The target is an HTH tetR-type domain-containing protein from the Terrabacteria group. Its binding site is a mostly helical surface, edged by loops, where nonpolar side chains lie among charged ones.

Target sequence: MLVEPGPATAAPGSPPEAAPRRRRGRPNALDRQQVVDAATAIANEDGLDRLSFRALGARLGVAPMTVHRTIGGLDDLHAELVRRTVDEFTATFVWPDEWHEVVRTFATTFRDLMRTHPLVLESHSQRAPLASTESDAVVAEVVGALRRAGLSDEEAMYAFFVVYDFVVGHAGVQVGRGDAPAGRPERHALVGEVLGEHSYDVRFALGLDILIAGIEARASA

Starting minibinder sequence: SEALRRRKAELAHEIMIDIFYANYLYAKAEARGSTPGNRRKRARTKRQLRERLDEYAEVRARLS

Computed backbone of the complex, before any changes:
């Protein structure tokens, strides 16, 4: 039983849909792309928790039921938004040949993606990444690089997950930091101030250096 | 060549599935014990992954 890959390759370009594109349908017609574009705008402007069929209907000038008929459930919409975002973000990558550069490219790029797109972070922290042509390439390139470093097939697979888990976990902590834990804001205010946003960059860079050095040592054994 | 790029994308998709399926099978064995069926599926997935990674490397090299 293989994990089912996600179906949609999202529309090209950056997430905001200001770019010249194919003509939309007639003013009274609603298609999936229009719903996805409106959902992207709402998520970027107001946050994911503001995304609803009513909000989409209001922005699109249609009844919420019409939106529901066009796109289905909100979970399906979220999945499509994530796939589109990952595909657009990774579509232009030119992968280096050196294995440690591939690992750095993956780790840095996906960390930045998760920092700036909470839907992507949420999707990856809860379950396996959604499959797409571009995200499939990421996995193949990183595992291939780990094999080139000298790891066995099995070790390369696990090392991919070690790096992947580091990125997701670090991004999750960084995005989740802002307020003190529930019920105790004063006890954690100094910790928040001391750790600051800039310390996350330093910790990420050091953690990645440690992982790469460890991978290299293991490939040499 | 378009055929090699298409084959590379196909292999990447299959590799992604193999890796996540292998991780799922491993996690299941940890949580519930390793059954003969689970061991057989892991062995098959490992063989497929090796073959696909080898071909992917060849295709990648030809496109470089």
């Amino acid at each position: 039983m293989l994990v089912e890959p996600g179906p949609a390759t999202a529309a090209p370009g950056s997430p905001p849909e200001a770019a010249p594109r194919r003509r939309r349908g007639r003013p009274n017609a609603l298609d999936r792309q229009q719903v996805v574009d409106a959902a992207t705008a709402i998520a970027n402007e107001d946050g994911l928790d503001r995304l609803s069929f009513r909000a989409l209907g209001a922005r699109l000038g249609v009844a919420p039921m019409t939106v529901h008929r066009t796109i289905g459930g909100l979970d399906d919409l979220h999945a499509e938004l994530v796939r589109r975002t990952v595909d657009e973000f990774t579509a232009t990558f030119v992968w280096p040949d050196e294995w440690h550069e591939v690992v750095r490219t993956f780790a840095t790029t996906f960390r930045d993606l998760m920092r700036t797109h909470p839907l992507v972070l949420e999707s990856h922290s809860q379950r396996a990444p959604l499959a797409s042509t571009e995200s499939d390439a990421v996995v193949a390139e990183v595992v291939g690089a780990l094999r080139r470093a000298g790891l066995s097939d099995e070790e390369a697979m696990y090392a991919f997950f070690v790096v992947y888990d580091f990125v997701v976990g670090h991004a999750g902590v960084q995005v989740g930091r802002g307020d003190a834990p529930a019920g105790r804001p004063e006890r954690h205010a100094l910790v928040g101030e001391v750790l600051g946003e800039h310390s996350y960059d330093v910790r990420f860079a050091l953690g990645l250096d440690i992982l790469i050095a460890g991978i290299e040592a293991r490939a040499s054994a | 060549s378009e055929a090699l790029r298409r084959r590379k994308a196909e292999l990447a998709h299959e590799i992604m599935i193999d890796i996540f399926y292998a991780n799922y099978l491993y996690a299941k064995a940890e949580a519930r014990g390793s059954t003969p069926g689970n061991r057989r599926k892991r062995a098959r997935t490992k063989r497929q992954l090796r073959e696909r990674l080898d071909e992917y490397a060849e295709v990648r090299a030809r496109l470089s």

The 64-residue binder has two helices. Helix 1 runs past target Asp136, Val143, Met157 and Phe161, while helix 2 meets target Glu141, Arg147 and Asp153. All structures and outcomes here are model predictions, so experiments might tell a different story.

Each round mutates the template, meaning the best binder so far, which is replaced only when a variant improves on it. Residues discussed below belong to the binder if numbered 64 or lower, and otherwise to the target.

## Round 1

Should Ala12Ser with Asp54Glu be avoided?

Result: Yes, predicted binding drops sharply. In the template, Ala12 rests against target Asp136, and Asp54 forms a salt bridge with target Arg147. Serine adds a hydroxyl and glutamate lengthens the acid, so either could disturb a close fit, but the variant cannot be placed reliably enough to tell.

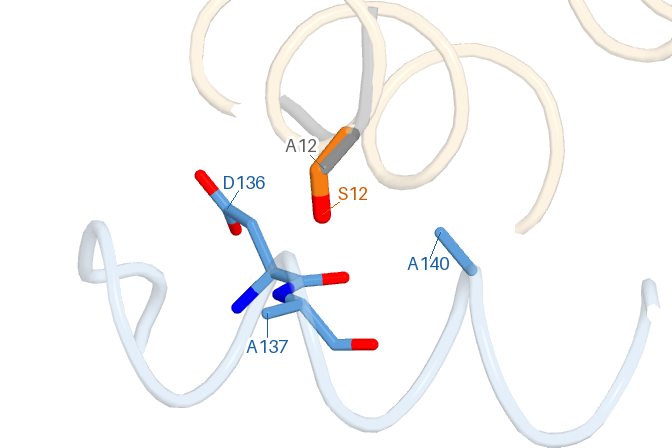
Ala12Ser overlaid on the template's pose, with the old side chain gray, the new one orange, and target Asp136, Ala137 and Ala140 blue. Throughout, dashed lines are the polar contacts of just the one model drawn; the text follows the consensus of the predictions, so the two can differ.

## Round 2

Statement: Ile15Tyr with Met16His would impair recognition of the target. True?

Result: True, modelled recognition is severely impaired. On helix 1, Ile15 contacts target Ala140, and Met16 lies against Ala131, Asp136 and Val139. Both give way to more polar, rigid rings, and no dependable binding arrangement emerges. This pair alone cannot show which mutation is responsible.

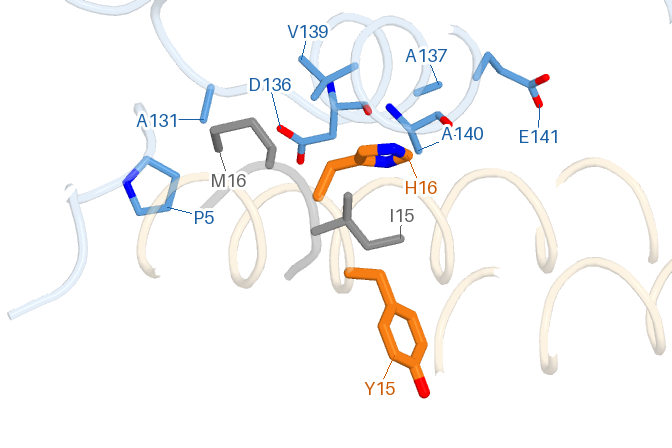
Ile15Tyr and Met16His overlaid on the template's pose, near target Ala131, Asp136, Val139 and Ala140.

## Round 3

Does the Leu53Gln variant outperform the template at binding?

Result: No, it is predicted to underperform. Leu53, on helix 2, nestles against target Val143 and Arg147. The variant's placement is uncertain, but a polar amide probably makes a poor partner for valine and the hydrocarbon stem of arginine.

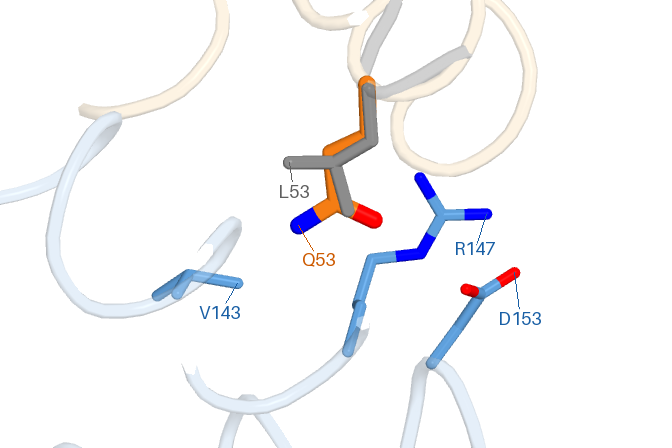
Leu53Gln overlaid on the template's pose, near target Val143, Arg147 and Asp153.

## Round 4

Compared with the template, does the version with Ile17Asp and Arg60Asn have improved binding?

Result: No, computed binding declines. Ile17 has no steady target contact, whereas Arg60 forms salt bridges with target Asp97 and Glu141 and a hydrogen bond to the Pro96 backbone. Short, neutral asparagine is unlikely to replace that network, and aspartate might also destabilize helix 1. The new contacts are unresolved.

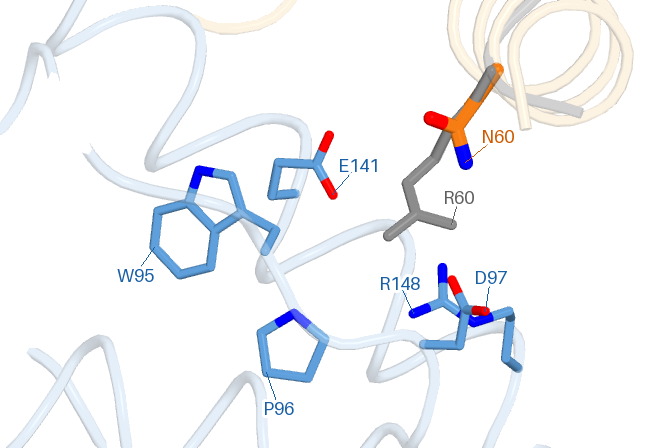
Arg60Asn overlaid on the template's pose, near target Pro96, Asp97, Glu141 and Arg148.

## Round 5

Should Ile19Tyr be avoided?

Result: Yes, expected binding falls steeply. Ile19, on helix 1, sits in a hydrophobic patch formed by target Val143, Met157 and Phe161. The variant finds no convincing position, perhaps because tyrosine's ring and hydroxyl suit neither the shape nor the chemistry of that patch.

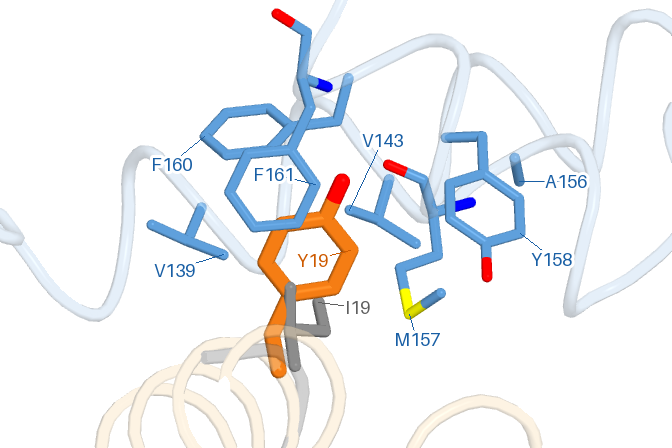
Ile19Tyr overlaid on the template's pose, near target Val143, Met157 and Phe161.

## Round 6

Statement: Leu53Val would impair recognition of the target. True?

Result: True, predicted recognition is greatly impaired, and the binder's placement becomes uncertain. Valine is nonpolar like leucine, but it is shorter and branches nearer the backbone. It may fail to reach target Val143 and Arg147, suggesting that hydrophobicity alone is insufficient here.

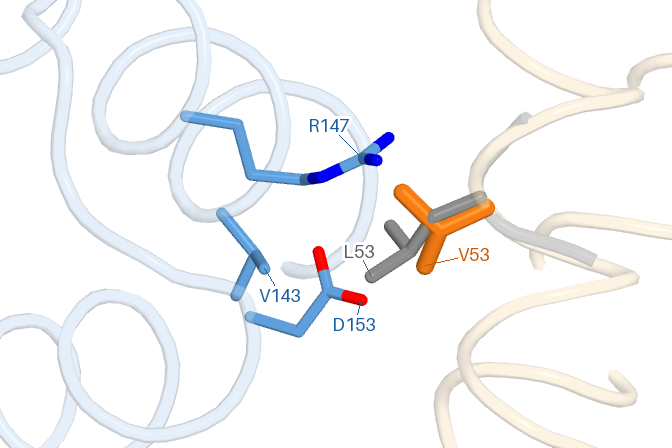
Leu53Val overlaid on the template's pose, near target Val143, Arg147 and Asp153.

## Round 7

Does the Ala22Phe variant outperform the template at binding?

Result: Yes, it is predicted to outperform, and it becomes the template. Ala22, on helix 1, touches only target Met157, while phenylalanine also reaches Glu154. The binder shifts, and its Phe20 trades target Ala128 and Pro129 for Leu130. The larger side chain plausibly helps by burying more surface.

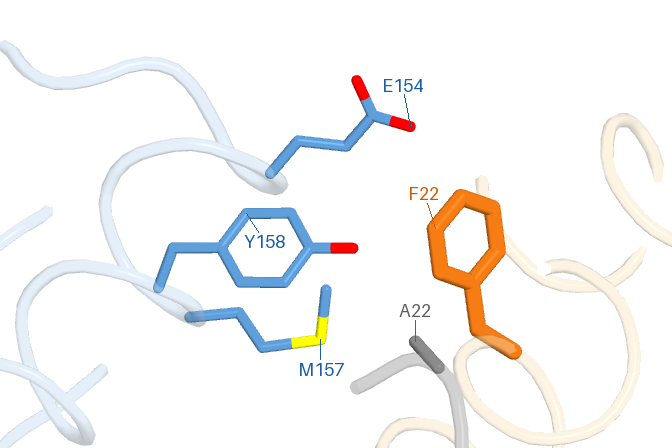
Ala22Phe beside target Glu154, Met157 and Tyr158.

## Round 8

Compared with the template, does the version with Tyr21Arg and Leu53Trp have improved binding?

Result: No, modelled binding declines sharply, with no trustworthy bound arrangement. Tyr21 has no lasting contact with the target, whereas Leu53 fits against Val143 and Arg147. Crowding by the bulky tryptophan is a reasonable suspect, though this round does not separate the mutations.

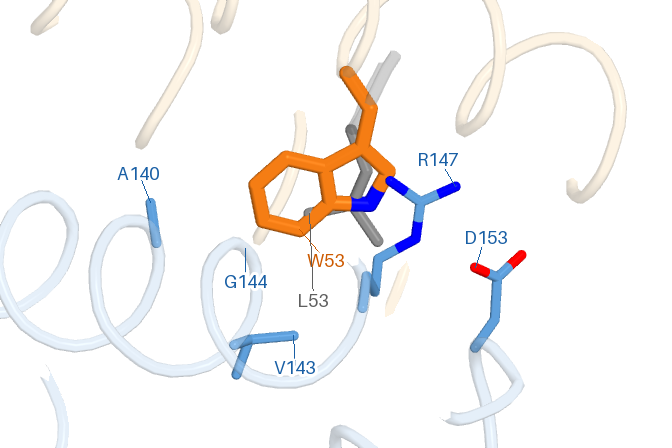
Leu53Trp beside target Val143, Gly144 and Arg147.

## Round 9

Should Tyr21Arg with Phe22Leu be avoided?

Result: No, the pair boosts predicted binding, and both mutations enter the template. Position 21 still makes no steady target contact. Leu22 keeps target Met157 but releases Glu154, while binder Tyr26 gains a hydrogen bond to Glu154 and contacts with Met157 and Tyr158. The smaller leucine may make room for Tyr26, although neither mutation can be credited alone.

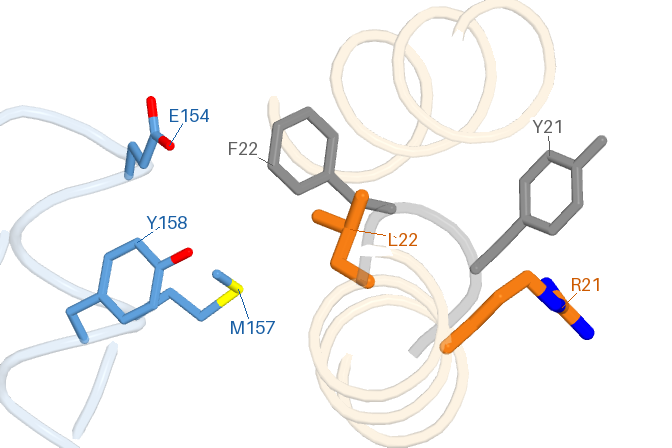
Phe22Leu and Tyr21Arg, shown with target Glu154, Met157 and Tyr158.

## Round 10

Statement: His13Asn with Arg50Tyr would impair recognition of the target. True?

Result: True, computed recognition suffers badly. His13 hydrogen-bonds to target Asp136, which asparagine only grazes. Tyr50 still touches target Asp153 but lacks the salt bridge that Arg50 makes in this template. Binder Ile19 and Tyr26 also lose Met157, and Tyr26 loses its bond to Glu154. Giving up polar anchors on both helices may explain the large drop.

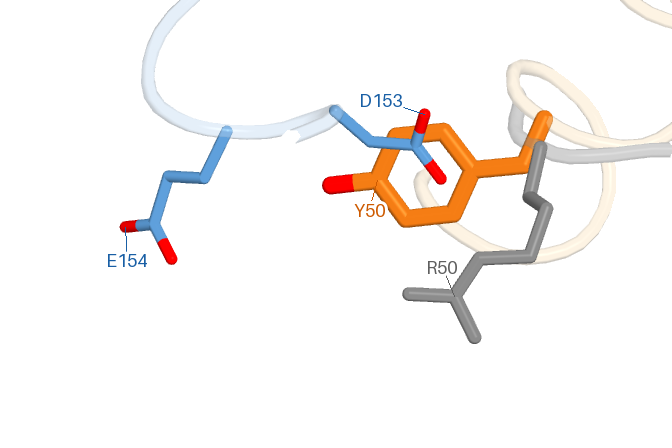
Arg50Tyr beside target Asp153 and Glu154.

## Round 11

Does the variant with Leu22Asp and Arg50Lys outperform the template at binding?

Result: No, it is expected to underperform. Unlike leucine, Asp22 hardly reaches target Met157, and it brings a negative charge near Glu154. Lys50 loses the Asp153 salt bridge and sits near the similarly charged Arg147. Binder Tyr26 also loses its hold on Glu154, Met157 and Tyr158. Either mutation could contribute.

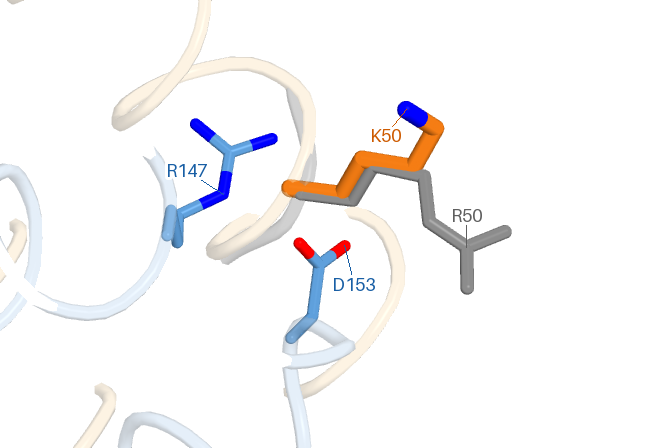
Arg50Lys beside target Arg147 and Asp153.

## Round 12

Compared with the template, does the Ile19His version have improved binding?

Result: No, predicted binding declines steeply, and the new contacts cannot be established. Like tyrosine, histidine offers a ring with polar character to target Val143, Met157 and Phe161. Together, the two results suggest that this patch prefers an aliphatic side chain.

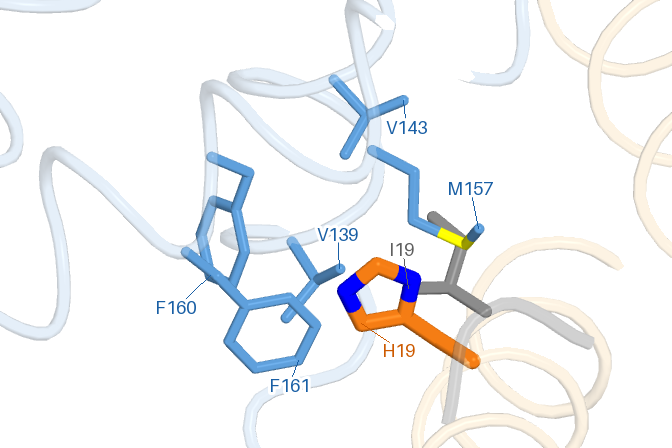
Ile19His beside target Val139, Val143, Met157 and Phe161.

## Round 13

Should Tyr26Ile with Tyr56Lys be avoided?

Result: Yes, modelled binding drops heavily. Ile26 retains target Tyr158 but loses Met157 and the Glu154 hydrogen bond. On helix 2, Lys56 keeps target Ala140 and replaces tyrosine's packing and hydrogen bond at Glu141 with a salt bridge. Among other shifts, binder Arg60 loses its bond to Pro96. The new charge pair apparently cannot offset these losses.

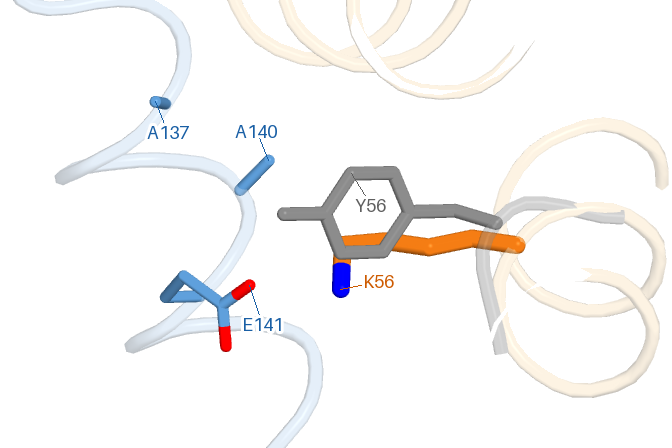
Tyr56Lys beside target Ala137, Ala140 and Glu141.

## Round 14

Statement: Asn23Leu would impair recognition of the target. True?

Result: Not true; predicted recognition stays about steady, and the template keeps Asn23. Leucine preserves this helix 1 position's contact with target Phe161 and adds Tyr158. Binder Met16 and Phe20 also gain contacts, but Ile19 loses target Val143, so the changes may cancel out.

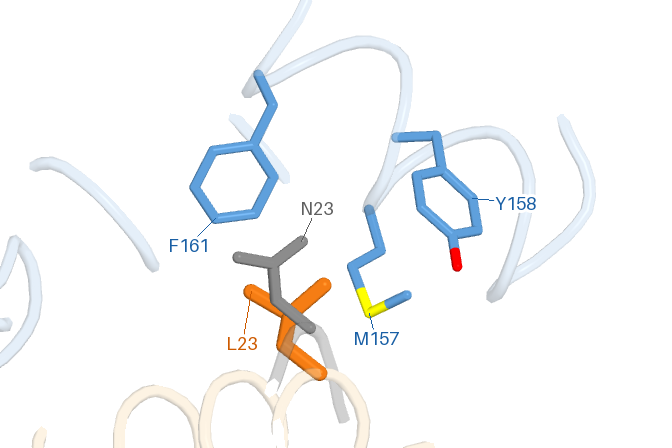
Asn23Leu beside target Met157, Tyr158 and Phe161.

## Round 15

Does the Leu53Ile variant outperform the template at binding?

Result: No, it is predicted to underperform by a wide margin, with no settled position on the target. Isoleucine matches leucine in size but, like valine, branches next to the backbone. That shape may fit poorly against target Val143 and Arg147, or be less comfortable in the helix.

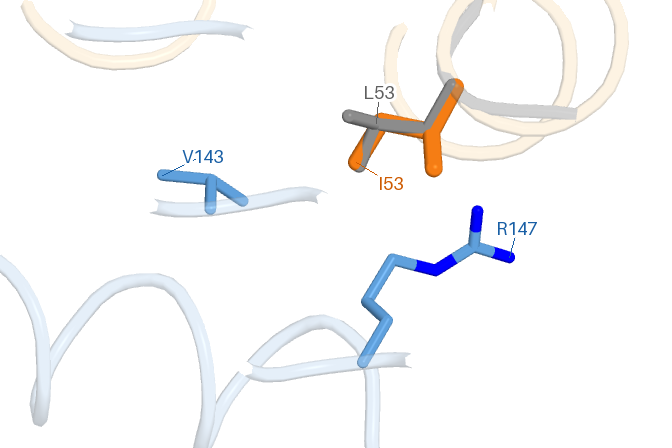
Leu53Ile overlaid on the template's pose, near target Val143 and Arg147.

## Round 16

Compared with the template, does the Leu53Tyr version have improved binding?

Result: No, computed binding declines greatly. Tyrosine's contacts are uncertain, but its ring may be too large for the space leucine fills beside target Val143 and Arg147. With the earlier substitutions, this suggests a site selective for size, shape and polarity.

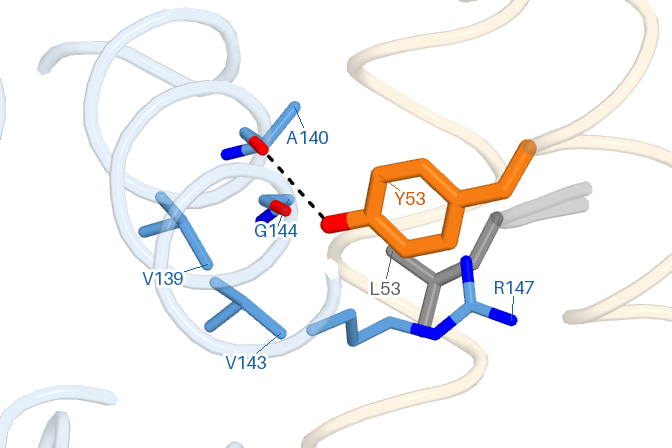
Leu53Tyr beside target Val143, Gly144 and Arg147.

## Round 17

Should Met16His be avoided?

Result: No, it boosts predicted binding and joins the template. Histidine keeps methionine's contacts with target Ala131, Asp136 and Val139 and also reaches Glu134. It adds hydrogen bonds to Asp136 and the Ala131 backbone, which probably suit this polar edge of the site. That points to Ile15Tyr as the liability in round 2, although the template has since changed.

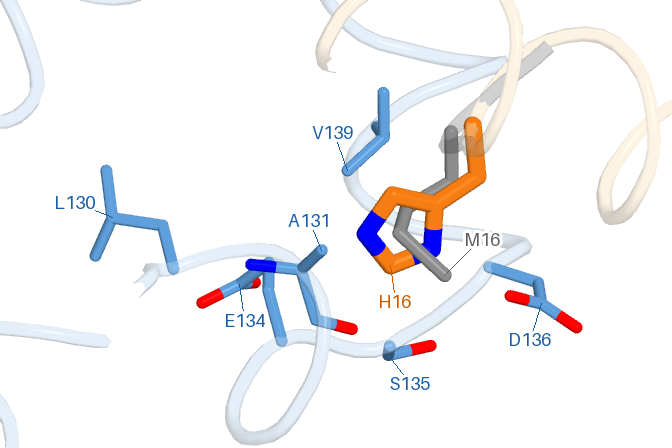
Met16His beside target Ala131, Glu134, Asp136 and Val139.

## Round 18

Statement: His13Lys with Asp54Tyr would impair recognition of the target. True?

Result: True, modelled recognition is strongly impaired, and the variant cannot be reliably positioned. Flexible lysine may not reproduce the hydrogen bond from His13 to target Asp136, and neutral tyrosine cannot replace the salt bridge from Asp54 to Arg147. Their separate costs are unknown.

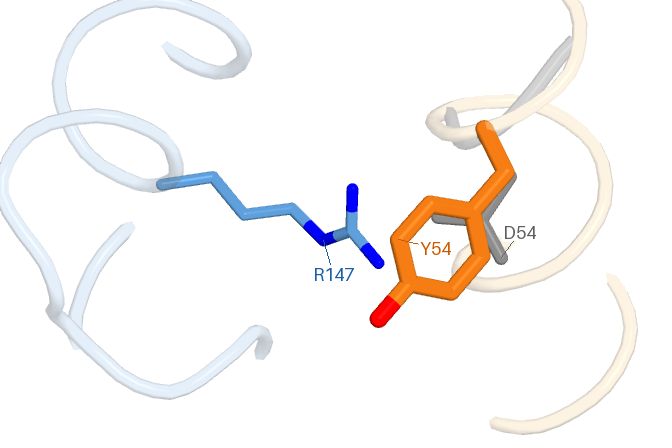
Asp54Tyr overlaid on the template's pose, near target Arg147.

## The best design

The round 17 variant ranks highest, with predicted binding far better than that of the starting design. It carries Met16His, Tyr21Arg and Ala22Leu, the last by way of phenylalanine.

Final sequence: SEALRRRKAELAHEIHIDIFRLNYLYAKAEARGSTPGNRRKRARTKRQLRERLDEYAEVRARLS

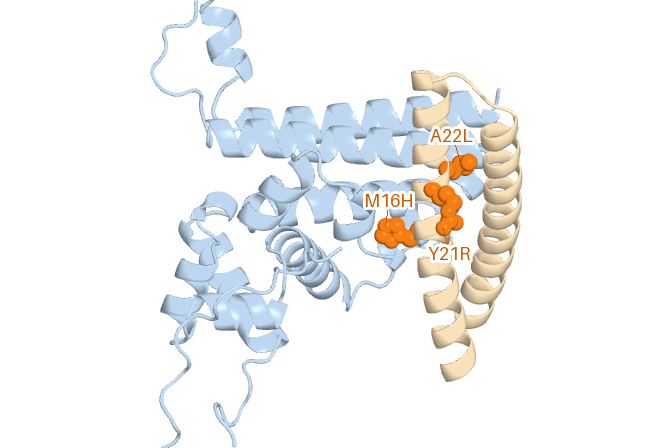
The whole final complex, with the target pale blue, the binder pale orange, and side chains that differ from the start as orange spheres.

## What this target wants

At the center, the predictions favor closely fitted aliphatic side chains: binder Ile19 against target Val139, Val143, Met157 and Phe161, and Leu53 against Val143 and Arg147. Nearby, they favor a nonpolar residue larger than alanine at position 22, with Leu22 and Tyr26 sharing Met157 in the best design. Position 23 accepts asparagine or leucine.

Around this core, the predictions favor matched polar partners. His16 has the clearest support, bonding to target Asp136 and the Ala131 backbone. The best design also pairs binder His13 with Asp136, Tyr26 with Glu154, Arg50 with Asp153, Asp54 with Arg147, Tyr56 with Glu141, and Arg60 with Asp97 and Glu141. These positions are mutated only in pairs, so their individual importance is less certain.

The predictions argue against polar rings at position 19, against any of the tested replacements for Leu53, even isoleucine, and against combinations that strip away the surrounding hydrogen bonds and salt bridges.